Mutations in a minibinder against a bacterial Pleckstrin homology domain

The target was a Pleckstrin homology domain-containing protein from Sporosarcina, or one domain of it: MNGPKEELISSLAFYKVERSVEWFEQKQQHSVHVIQLFGAKICTPSHTFALSHVHDVSYRPFSNGNGLFYLHTNQGLFTFEVKTDPTHFMTAYRKLRGDFFPL

The starting design was a 74-residue minibinder: MKISEKEFYEIYGFFLKNKSSRARALLGKVANFSDEKKRDLLEAFIKYFNDYKDVLSPKIRKVAEEFLEILKKA

Computed backbone of the complex, before any changes:
Amino acid sequence: MNGPKEELISSLAFYKVERSVEWFEQKQQHSVHVIQLFGAKICTPSHTFALSHVHDVSYRPFSNGNGLFYLHTNQGLFTFEVKTDPTHFMTAYRKLRGDFFPL
Amino acid sequence: MKISEKEFYEIYGFFLKNKSSRARALLGKVANFSDEKKRDLLEAFIKYFNDYKDVLSPKIRKVAEEFLEILKKA
């Protein structure tokens, strides 16, 4: 593998509620997944976005400790529940976009 | 609303990419829309903006406000 886009630059864990039935019981569990930032793309378990197709990233904290992280893309808004402050991921993303605020 | 979510995001994303000619690019993109379809696009964007304005970055929010103003005049 020979490109800067293959280098993992930052990752952000997010959580999903999953339901299962075991031993005649329904269980509710949280599974952990990651959003991965590479030099030219952002990968989630379900999507790969070219970096140029991600227009913004943002975060809405809840009552301390949890919050919603957003990818604003040309395919829509994608929402991820996070339990950590995504500032490192967001800073890395904005730096890769070329340190620009092109307005 | 008659505009699909996919078409809405394609138009908005196209606008975001066109830094120096956003107004011209948007007006060209919607030039063949009926008045009804232009109204539907405007209404979809007003809803999007109101739902998410407080989670957009300041720079993207400013661009989104520009998009709204151009659509109001189309």

The site lay mostly on the target's strands, taking in His55, Asp56, Ser58, Arg60, Tyr70, His72 and Gln75 to Leu77, along with the C-terminal tail. The binder met it chiefly with helices 1, 3 and 4 and the loop joining the last two, where its Ser57 hydrogen-bonded to target Asp56. All structures and binding effects described here were computed, with none measured. Each variant was made from the best design so far, the template.

The first variant, p.Tyr9Ile, replaced a helix 1 tyrosine that rested on target Gln75 and Gly76. This sequence was predicted to bind more loosely than the template. It could not be placed reliably on the target, but a short, branched side chain probably covers the backbone at a glycine less well than a flat ring does.

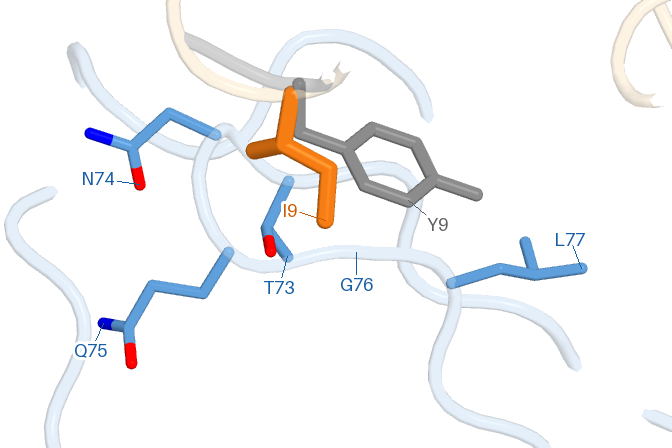
Binder p.Tyr9Ile overlaid on the template's pose near target Gln75, Gly76 and Leu77, with the old side chain gray, the new one orange and target residues blue. Each close-up shows one of several predicted models, with close polar atoms joined by dashes; a bond that most other predictions lack is treated as absent in the text.

The mutation p.Asp54Glu lengthened an acidic residue in the binder's loop that only grazed target Arg60. With this change, engagement with the target was expected to be impaired. No dependable model of the complex emerged. Since the charge was conserved, the cause may lie in the carboxylate's reach or in the loop's preference for aspartate.

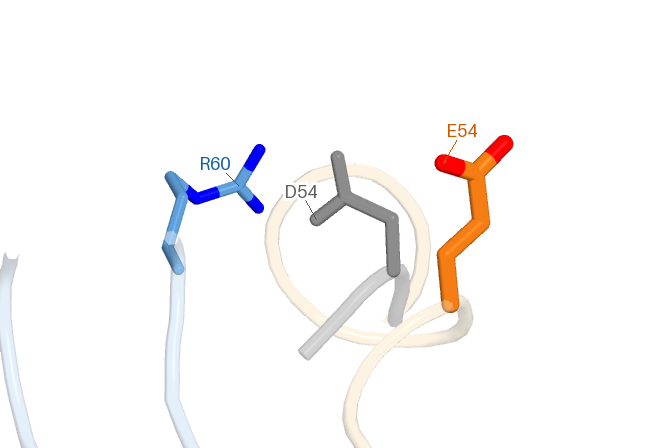
Binder p.Asp54Glu beside target Arg60.

In helix 3, p.Tyr52Trp enlarged a ring that lay against target Leu77. In the modelled complex, this variant bound less favorably than the template. Its placement was uncertain, though the indole may simply have been too broad for the space.

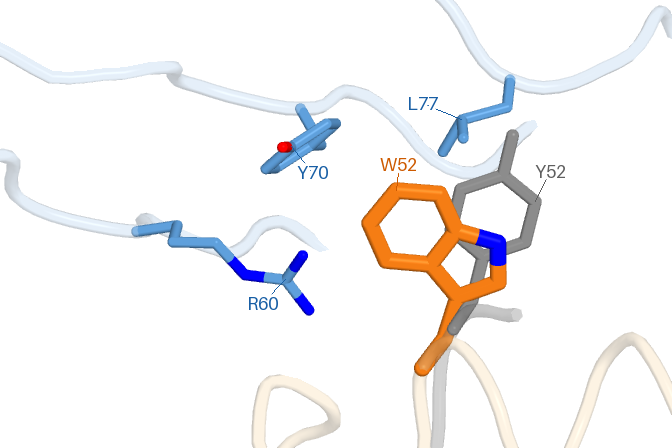
Binder p.Tyr52Trp with target Arg60, Tyr70 and Leu77.

In helix 4, p.Lys59Tyr changed a lysine that leaned on Phe101 and Leu103 of the target's tail. On its own, the mutation appeared roughly neutral for predicted binding, and the template was retained. The tyrosine's contacts could not be established, and nothing suggested that a ring gained anything from those hydrophobic neighbours.

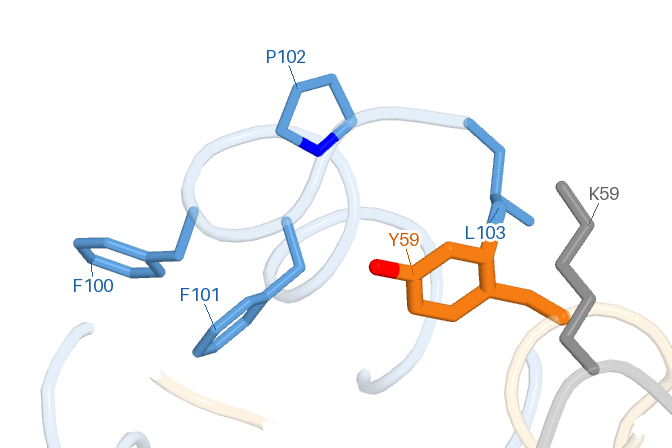
Binder p.Lys59Tyr with target Phe100, Phe101, Pro102 and Leu103.

The variant p.Tyr9Asp put a small acid in place of the ring over target Gln75 and Gly76. Its computed affinity trailed that of the template. There was no trustworthy pose to inspect, but aspartate offers little packing surface and is costly to strip of water, which would plausibly count against it here.

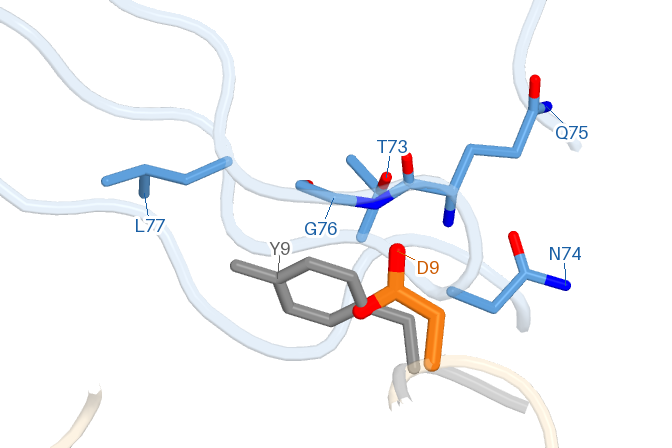
Binder p.Tyr9Asp overlaid on the template's pose, with target Thr73 through Leu77.

With p.Tyr9Phe, the same tyrosine on target Gln75 and Gly76 lost only its hydroxyl. The mutation greatly boosted predicted affinity, and this variant became the template. Phe9 now lay against target Asn74, Gly76 and Leu77. Binder Glu5 came onto target Gly76 and hydrogen-bonded to the Leu77 backbone, while binder Tyr48 added packing to its hydrogen bond with target His72. In exchange, binder Lys19 left target Pro102, and binder Val55 lost its backbone hydrogen bond to target Ser58 and its contact with Tyr70. Given the isoleucine and aspartate results, the position seemed to need a ring, and shedding the hydroxyl probably let helix 1 settle better against the strand.

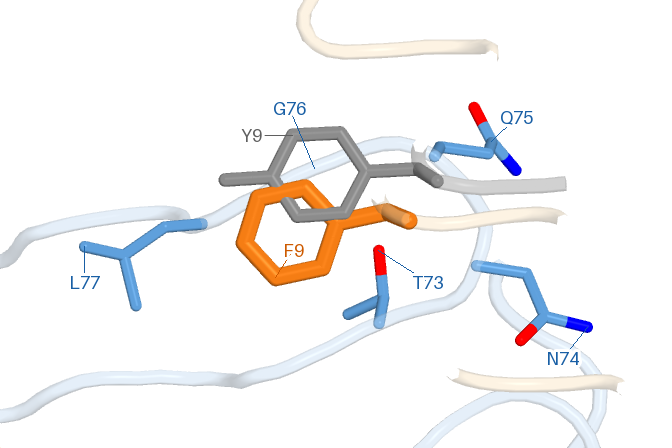
Binder p.Tyr9Phe with target Asn74, Gln75, Gly76 and Leu77.

Next, p.Glu5Phe replaced the glutamate that touched target Gly76 and bonded to the backbone of Leu77. The resulting sequence was predicted to bind far more loosely. No reliable pose was found, but a phenyl ring cannot stand in for a carboxylate as a hydrogen-bond acceptor, and that was the likely cost.

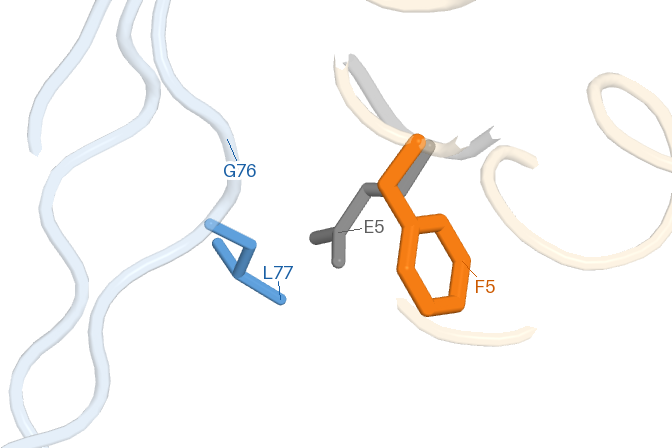
Binder p.Glu5Phe beside target Gly76 and Leu77.

The mutation p.Tyr52Gln exchanged a ring that, in this template, sat among target Tyr70, His72 and Leu77. With glutamine there, engagement was expected to be severely impaired. The complex was poorly defined; presumably a slender polar side chain could not fill a patch lined by two rings and a leucine.

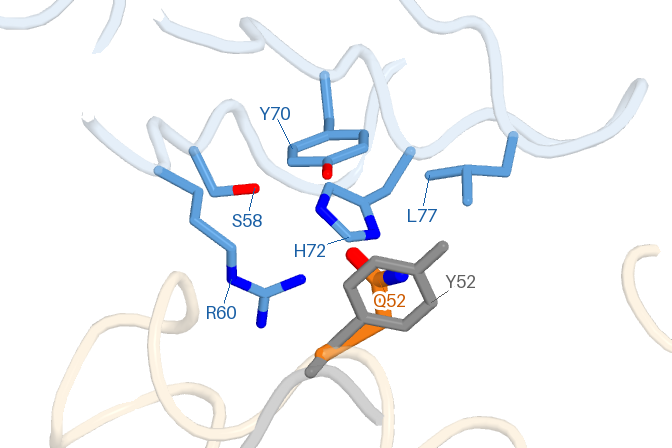
Binder p.Tyr52Gln overlaid on the template's pose, with target Tyr70, His72 and Leu77.

In helix 4, p.Ile60Trp put the largest aromatic side chain where isoleucine had rested against target Asp56. In the calculations, this variant bound far less favorably than the template. Its contacts could not be read with confidence. The fused rings may have been the wrong size or shape to sit beside Asp56, which also held the binder's Ser57.

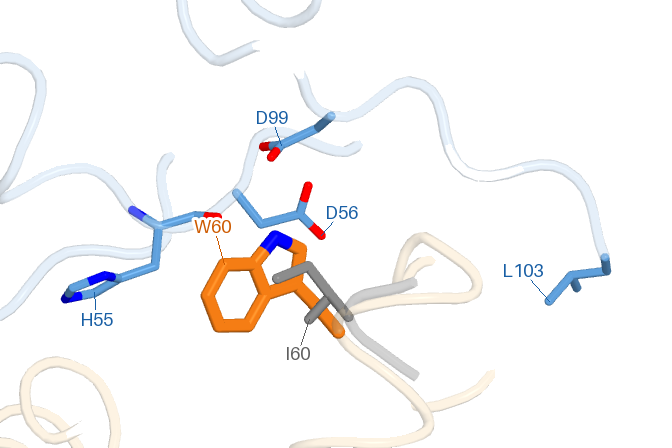
Binder p.Ile60Trp with target His55, Asp56, Asp99 and Leu103.

The variant p.Tyr48Phe removed the hydroxyl from a helix 3 tyrosine that both packed against and hydrogen-bonded to target His72. This change alone appeared to disfavor predicted binding strongly. Although the variant had no well-defined pose, the ring was still present, so the loss of the hydrogen bond was the simplest explanation.

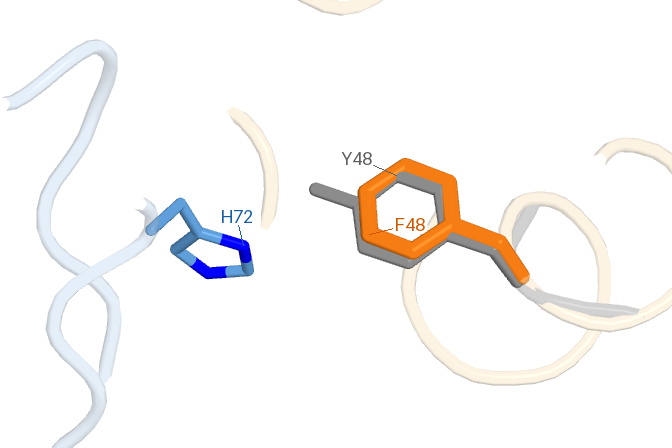
Binder p.Tyr48Phe overlaid on the template's pose beside target His72.

With p.Tyr48Arg, that same partner of target His72 became long, flexible and positively charged. The computed affinity fell far short of the template's, and again the binder could not be placed securely. Arginine can donate hydrogen bonds, so the result suggested that His72 is best served by a hydroxyl held in position on a rigid ring.

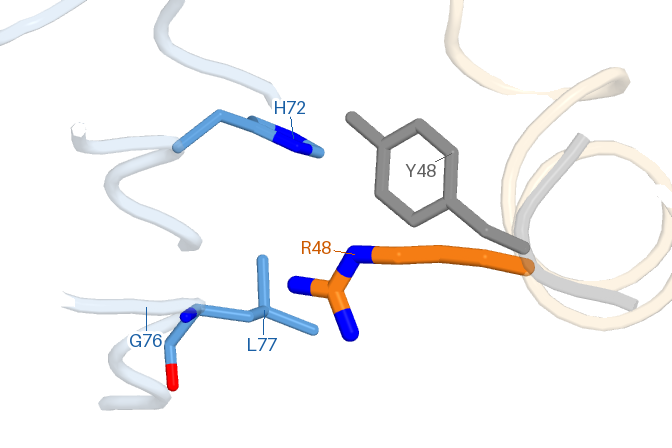
Binder p.Tyr48Arg overlaid on the template's pose, with target His72, Gly76 and Leu77.

The mutation p.Tyr52Phe took the hydroxyl off the ring lying among target Tyr70, His72 and Leu77. It raised predicted affinity and joined Phe9 in the template. Phe52 kept the same partners, so the contacts alone did not explain the gain. Unlike binder Tyr48, Tyr52 had shown no hydrogen bond to the target, and its hydroxyl may have been partly buried without compensation.

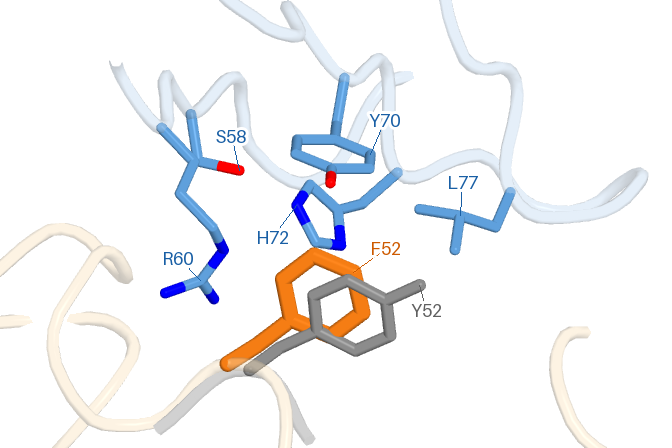
Binder p.Tyr52Phe with target Tyr70, His72 and Leu77.

One variant combined p.Lys17Glu in helix 1 with p.Leu56Phe in the loop. The lysine had been just within reach of target Phe101, and the leucine only brushed target Asp56 and His72. The sequence containing both was predicted to bind about as tightly as the template, and neither was kept. Glu17 made glancing contact with target Ser52, while Phe56 stayed at the margins of Asp56 and His72. Probably neither engaged enough to matter, although opposing effects could have cancelled.

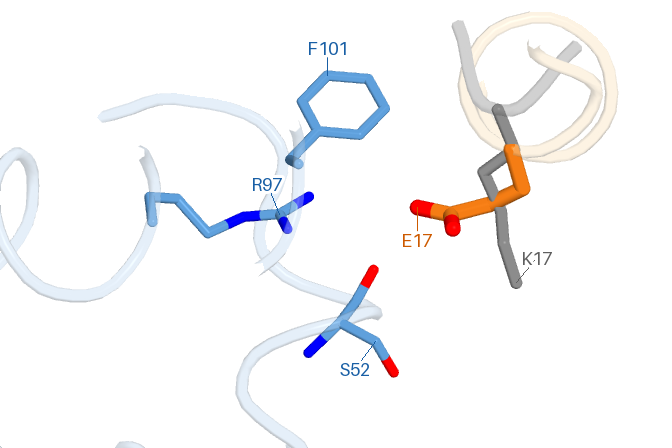
Binder p.Lys17Glu with target Ser52, Arg97 and Phe101.

The mutation p.Val55Leu extended a loop residue that lay across target Ser58 and Arg60. Engagement was expected to be roughly preserved, and the template stayed as it was. Leu55 packed against Arg60 alone, and a salt bridge that the template made between binder Asp54 and target Arg60 was lost. Another aliphatic side chain seemed an adequate partner for the arginine.

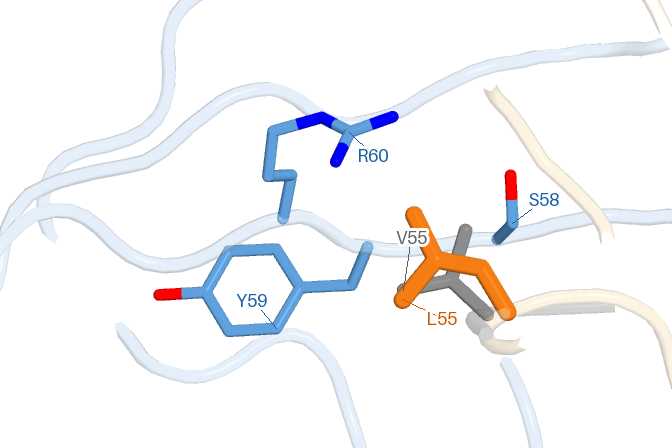
Binder p.Val55Leu with target Ser58, Tyr59 and Arg60.

With p.Phe52Ile, the ring against target Tyr70, His72 and Leu77 gave way to a branched aliphatic group. As modelled, the variant bound far less favorably than the template, and it had no convincing pose. Together with tryptophan and glutamine, it suggested that hydrophobicity was not enough and that this patch fitted a single six-membered ring.

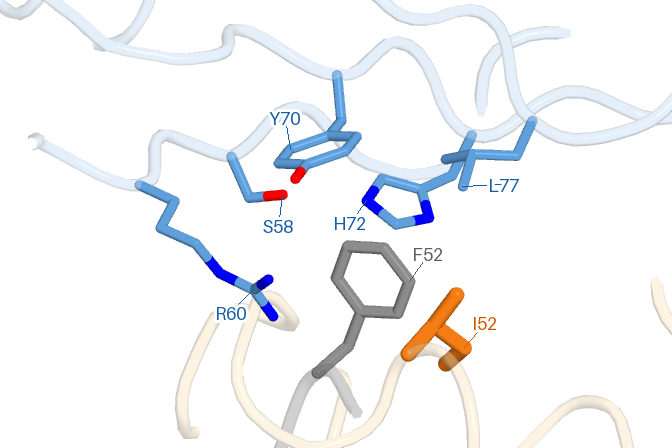
Binder p.Phe52Ile with target Tyr70, His72 and Leu77.

The variant p.Val55Thr swapped a methyl for a hydroxyl on the valine over target Ser58 and Arg60. By itself, this appeared to disfavor binding in the prediction. Thr55 merely skimmed target Val57, Ser58, Tyr59 and Arg94. Binder Leu56 gained contact with target Asp56, but the salt bridge from binder Asp54 to target Arg60 disappeared. Since the leucine variant had lost that bridge at no evident cost, the likelier cause was the loss of nonpolar packing against Arg60.

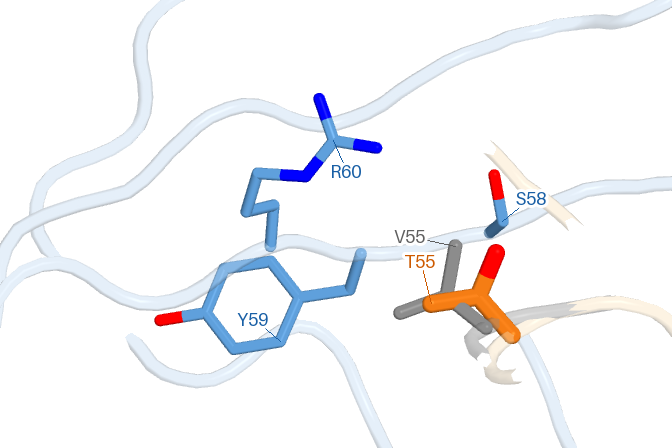
Binder p.Val55Thr with target Ser58, Tyr59 and Arg60.

Another variant paired p.Lys17Glu, at the lysine that grazed target Phe101, with p.Ile60Tyr, at the isoleucine against target Asp56. The predicted affinity of the pair exceeded that of the template, and both were carried forward. Glu17 hydrogen-bonded to target His55, Tyr60 spread over target His55, Asp56 and Leu103, and binder Lys19 also came to rest on Leu103. Tyrosine's narrower ring may have fitted where tryptophan's had not. Glu17 had made no bond to His55 when paired with Phe56, so the two new residues may have cooperated, but neither was tested alone and the credit could not be divided.

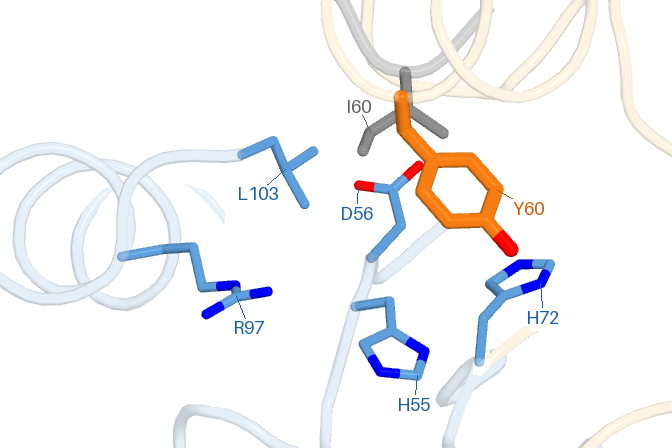
Binder p.Ile60Tyr with target His55, Asp56 and Leu103.

In helix 1, p.Leu16Ile moved the branch point of a side chain resting on target His55. The mutation improved predicted affinity and was taken into the template. Ile16 still lay against His55, so the contacts offered no clear reason; a subtly closer fit to the imidazole was one possibility.

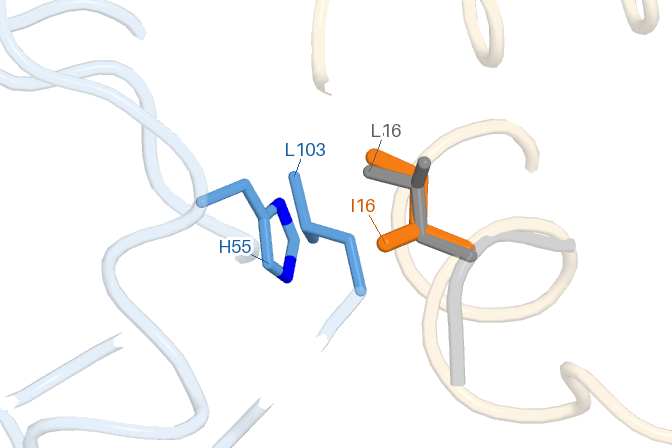
Binder p.Leu16Ile with target His55 and Leu103.

That variant was the best design overall and was predicted to bind far better than the start, with a confidently modelled interface. It carried p.Tyr9Phe, p.Leu16Ile, p.Lys17Glu, p.Tyr52Phe and p.Ile60Tyr, giving the sequence: MKISEKEFFEIYGFFIENKSSRARALLGKVANFSDEKKRDLLEAFIKYFNDFKDVLSPKYRKVAEEFLEILKKA

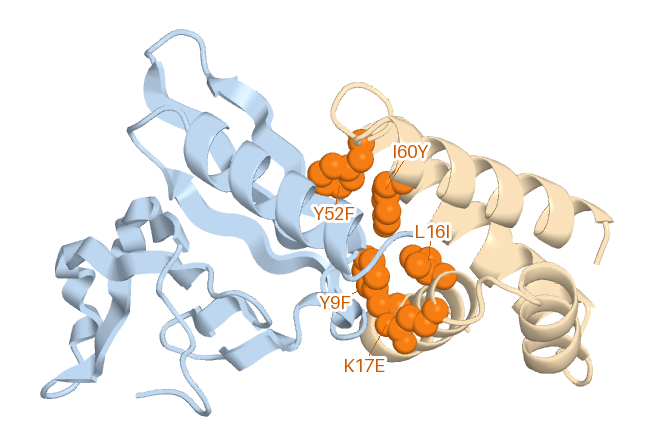
The whole final complex, with the target pale blue, the binder pale orange and the side chains that differ from the start as orange spheres.

For this target, the predictions favored plain phenyl rings at binder positions 9 and 52, the first over target Gly76 and Leu77 and the second among Tyr70, His72 and Leu77. Beside them, they favored polar groups with definite partners: binder Glu5 for the backbone of target Leu77, and binder Tyr48 for target His72. Around target His55, the preferred binder combination was Ile16 for packing, Glu17 for a hydrogen bond and Tyr60 reaching across to target Asp56 and Leu103. In the binder's loop, aspartate at 54 and an aliphatic residue at 55 suited target Arg60, while Ser57, which was never varied, bonded to target Asp56 in both the starting and final models.

The predictions argued against nonaromatic residues at binder positions 9 and 52, tryptophan at 52 or 60, phenylalanine at 5, a longer acid at 54, threonine at 55, and either phenylalanine or arginine at 48. Among the starting tyrosines tested, they favored keeping the hydroxyl where it had a hydrogen-bond partner on the target and removing it where the ring only packed.